The target was methylated-DNA--[protein]-cysteine S-methyltransferase from Archaeoglobus sp.

Target sequence: MFSIFWNGMYFNVVARERVKRAFFSKNPVFGYEKSELSEKVERYFRGERVEFDCDFELDLPDFTVRVLERTKEIPYGEITTYGRLAEELGTSPRAIGRALGRNPVPVLIPCHRVVSRRGIGGYSEGIEIKKALLRLEGVELP

Starting minibinder sequence: QEERERLFYELMDALQEIMYALDKLEKILENPEDDDDDDDEEDREEKMAEYMRMLIKAAKAAEKIFKMLISQQ

All structures and binding outcomes here were predicted from models of the target–binder complex, not measured.

The first candidate, M19->L, was expected to be a weaker binder than the parent sequence. M19, in the binder's first helix, had rested against V29 in a target loop. The shorter, branched leucine may have fitted there less well, but the mutant could not be placed reliably on the target.

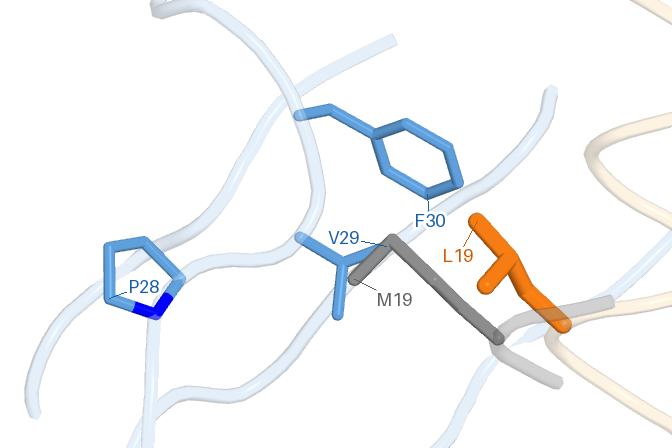
M19->L near target P28, V29 and F30, with the old side chain gray, the new one orange and target residues blue. Throughout, dashed lines are the polar contacts of just the one model drawn; only those that persist from model to model count as bonds in the text.

Y20->M was expected to be a much weaker binder. The binder's Y20, also in the first helix, had lain against R21 and F23 on a target strand. Methionine kept hydrophobic character but lacked the flat ring suited to arginine and phenylalanine neighbors. Its own contacts were uncertain.

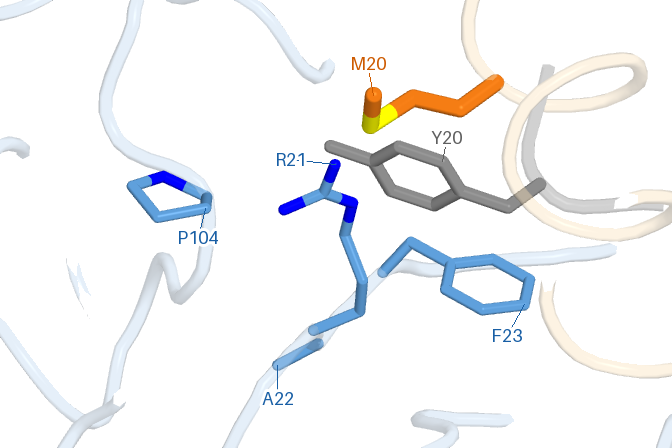
Y20->M beside target R21, F23 and P104.

With Y20->D, the candidate was again expected to be a far weaker binder, and no dependable pose emerged. A negative charge near target R21 apparently could not replace the ring's broad contact with R21 and F23.

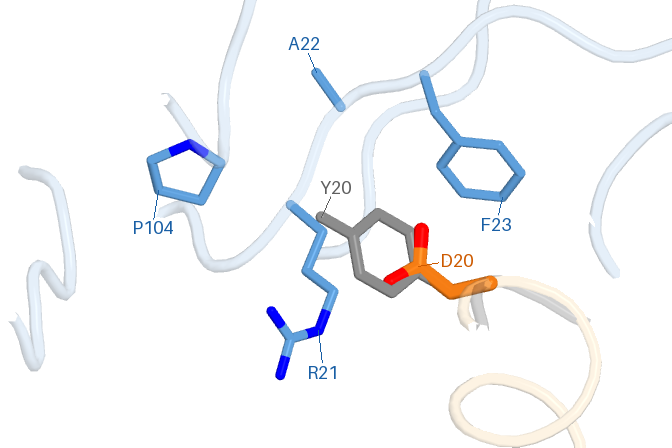
Y20->D, laid onto the earlier pose, near target R21 and F23.

D13->Q gave an expected weaker binder. D13 in the binder's first helix had formed a salt bridge with the target's loop residue R16. Neutral glutamine could not supply that charge pairing, a likely cost, although the new arrangement was unresolved.

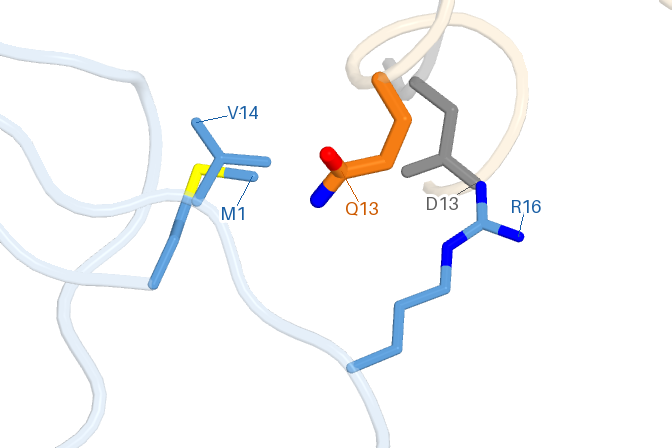
D13->Q near target M1, V14 and R16.

A much weaker binder was expected from Y20->I. Its placement was unreliable, but the result suggested that a branched aliphatic group was no substitute for the ring against target R21 and F23.

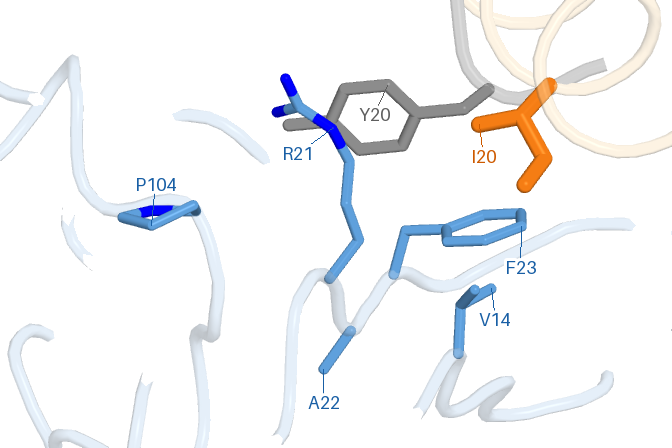
Y20->I beside target R21, F23 and P104.

K27->R was expected to be a weaker binder. K27, in the binder's first helix, had hydrogen-bonded to the backbone of target F24 and lain along target E125, forming a salt bridge with it. Arginine preserved the charge but gave no trustworthy pose, so the compact tip of lysine may have mattered too.

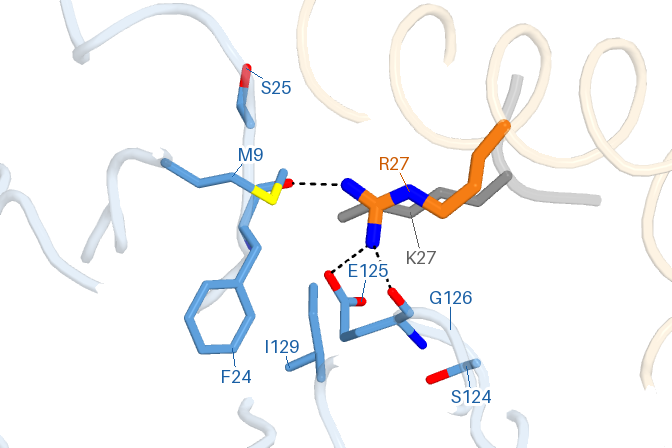
K27->R near target F24, S124 and E125.

The combination L15->F/K24->R/K47->E was expected to make a weaker binder. In the binder's first helix, L15 had grazed target F30 and K24 had paired with target E125, while K47 in the second helix had leaned on target R102. The new contacts could not be established, and no mutation could be singled out.

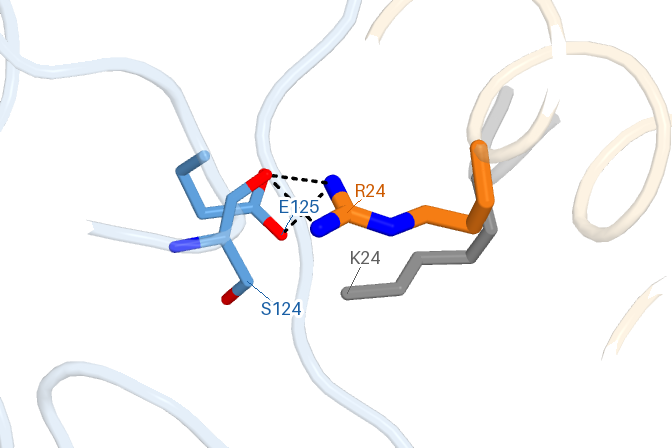
K24->R near target S124 and E125.

For K27->W, the expectation was a weaker binder. Tryptophan brought a bulky, neutral ring to where lysine had joined target E125 and the F24 backbone. Lost charge and poor fit were both plausible, as the pose remained in doubt.

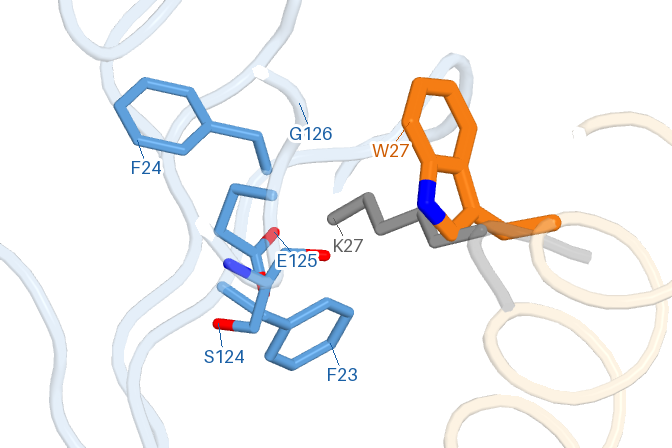
K27->W near target F23, F24 and E125.

Y20->N/K24->R/E46->Q was expected to be a far weaker binder. It removed the ring against target R21 and F23, altered a partner of target E125, and neutralized the second-helix glutamate that had bridged to target R98 and R102. No reliable complex emerged. Earlier results made the loss of binder Y20 a suspect, though it was not isolated here.

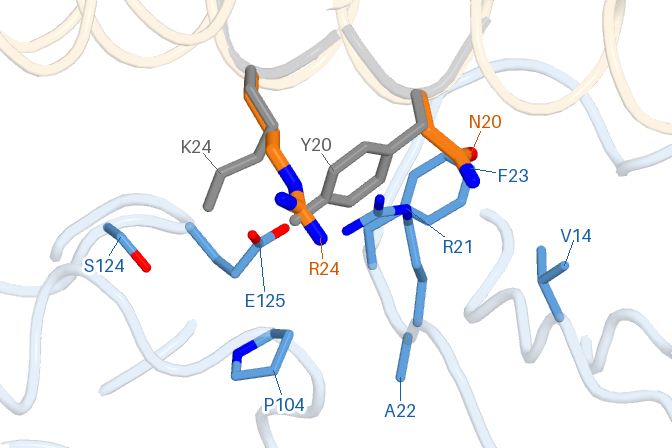
Y20->N and K24->R, laid onto the earlier pose, near target R21, F23 and E125.

D35->P was expected to bind about as well as the parent sequence and was not kept. Neither residue, in the loop between the binder's helices, made lasting contact with the target, which probably explained the tolerance for a rigid proline.

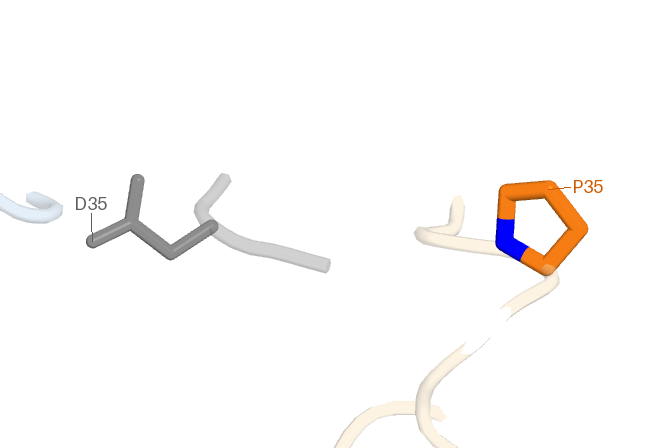
D35->P, with the old binder laid onto the new pose and no target residue close enough to draw.

M12->Y yielded an expected weaker binder. M12 in the binder's first helix had nestled against target F30. Tyrosine kept that contact, reached target M1 and hydrogen-bonded to the F30 backbone, but binder Q16 lost touch with F30. The larger ring may have made its gains at its neighbor's expense.

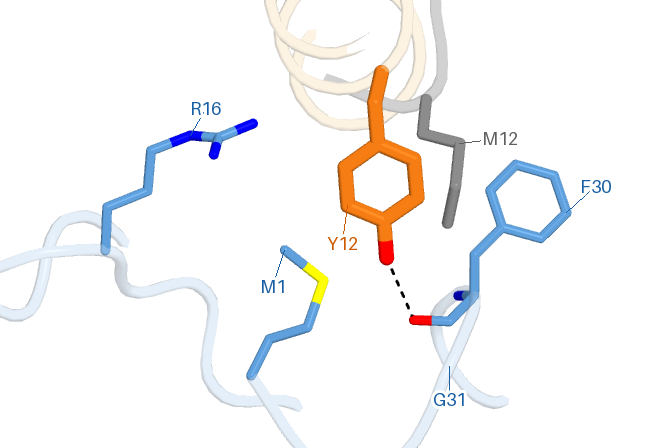
M12->Y beside target M1, F30 and G31.

K27->Y was expected to be a weaker binder as well, with no settled pose. Tyrosine could donate a hydrogen bond but could not form lysine's salt bridge with target E125. Together, the substitutions here suggested a need for both positive charge and a slender shape.

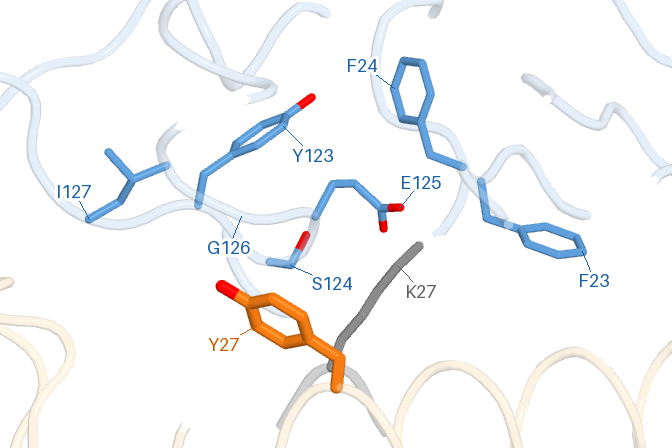
K27->Y near target F24, S124 and E125.

E50->D was expected to be a stronger binder and became the parent sequence. Both residues, in the binder's second helix, formed a salt bridge with R102 on a target helix. The side chain became shorter with the same charge and partner, so the contacts did not explain the gain.

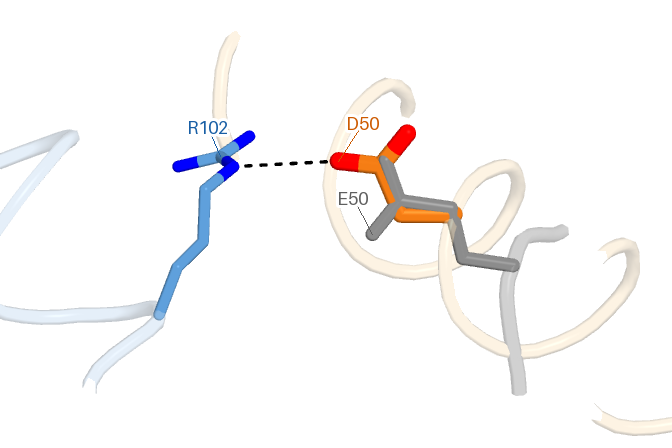
E50->D beside target R102.

Adding Q16->N produced an expected stronger binder, and it too was carried forward. In the parent sequence, Q16 of the binder's first helix had touched target M1 and F30. Asparagine sat against target V14, V29 and F30 and hydrogen-bonded to the F30 backbone. Binder M19 also gained contact with target P28 and F30, while binder D43 and E46 lost their salt bridges to target R98. The shorter amide may have let the helix settle more snugly against the target loop.

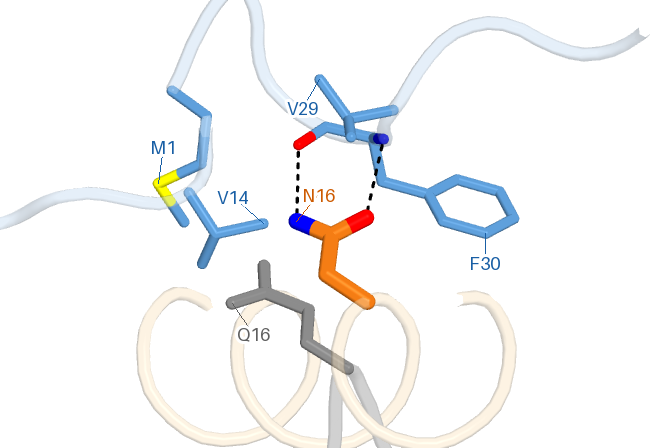
Q16->N among target M1, V14, V29 and F30.

M19->Y/Y20->H/D23->S was expected to be a weaker binder. Binder M19 had contacted target F23, P28, V29 and F30. Tyrosine kept F23 but traded the others for target S25 and N27, hydrogen-bonding to S25 and the N27 backbone. Binder H20 still met target R21 and F23, and binder S23 stayed against F23 without aspartate's like-charge approach to target E125. Reduced nonpolar contact at binder positions 19 and 20 may have outweighed those benefits, but the effects were not separable.

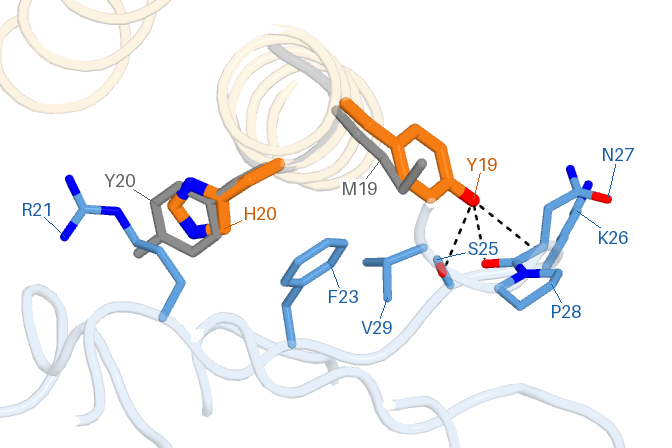
M19->Y and Y20->H near target R21, F23, S25 and N27.

From D13->K/D23->Q/D39->P, a much weaker binder was expected. The parent sequence had D13 paired with target R16, D23 against target F23 and close to E125, and second-helix D39 against target R94. Lysine may have repelled R16, consistent with the earlier cost of neutralizing binder D13, and proline may have disturbed the helix. With the pose uncertain, neither could be blamed alone.

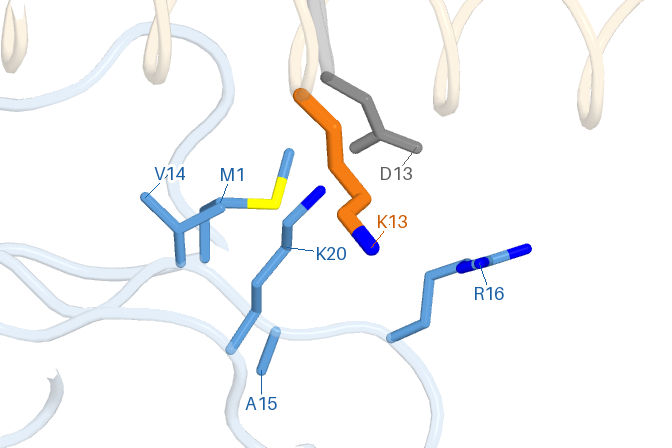
D13->K near target V14, R16 and K20.

F8->E/Y9->R/M19->L was expected to be a stronger binder and replaced the parent sequence. In the binder's first helix, neither F8 nor E8 held a steady target contact. Binder Y9 had only brushed target R16, whereas R9 lay against it with a hydrogen bond involving backbone. Binder L19 retained target F23 but gave up P28, V29 and F30. Elsewhere, binder M12 reached target G31, and binder D23 hydrogen-bonded to target S25 and no longer sat close to E125. Since M19->L alone had been unfavorable in the starting sequence, the gain may have come from its companions or the changed background.

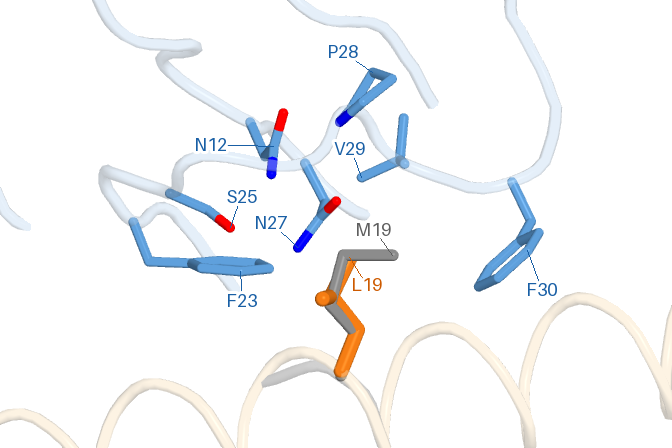
M19->L near target F23, P28, V29 and F30.

Y20->V/D37->E/M54->Y was expected to be a far weaker binder. Binder V20 still touched target R21 and F23, though with a much smaller side chain. In the binder's loop, the D37 salt bridge to target R94 gave way to faint contact with R94 and S116. In its second helix, Y54 kept methionine's contact with target R21 and added a hydrogen bond. Binder R9 lost target R16, and binder D23 lost its bond to target S25 and again neared E125. The decline fitted the other replacements of Y20, although the accompanying mutations could have contributed.

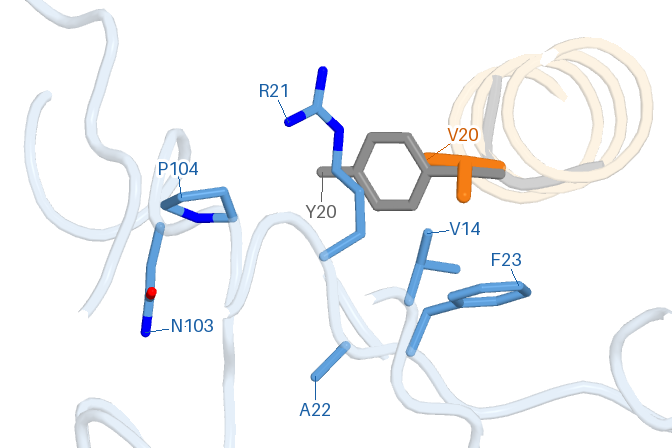
Y20->V beside target R21, F23 and P104.

The best design overall carried F8->E/Y9->R/Q16->N/M19->L/E50->D. It had a confidently modeled interface and was expected to be a much stronger binder than the starting sequence.

Final sequence: QEERERLERELMDALNEILYALDKLEKILENPEDDDDDDDEEDREEKMADYMRMLIKAAKAAEKIFKMLISQQ

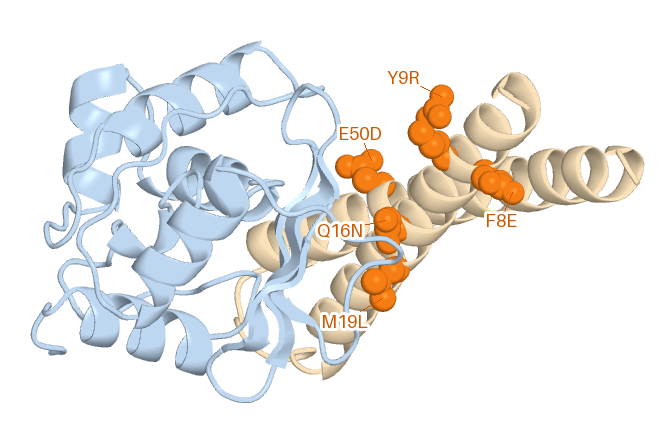
The final complex, with the target pale blue, the binder pale orange and side chains that differ from the start as orange spheres.

The predictions favored a first helix with tyrosine at binder position 20, against target R21 and F23. Every candidate lacking it fell back, even when the replacement reached the same residues. They also favored an acid at binder 13 for target R16, lysine at binder 27 for target E125 and the F24 backbone, and the short amide of asparagine at binder 16 for target V14, V29 and F30. Methionine was preferred to tyrosine at binder 12, beside target F30. Binder R9 and L19 had support only in combination with E8.

On the binder's loop and second helix, the favored design presented acids to the target's arginines: D37 and D40 to R94, and D43 and E46 to R102. Aspartate was preferred at binder 50, although its salt bridge did not persist in the final model. The changes to avoid, by these predictions, were replacing binder Y20, removing the charge of D13 and putting bulkier groups at 12 or 27. An added hydrogen bond was not by itself a sign of stronger predicted binding.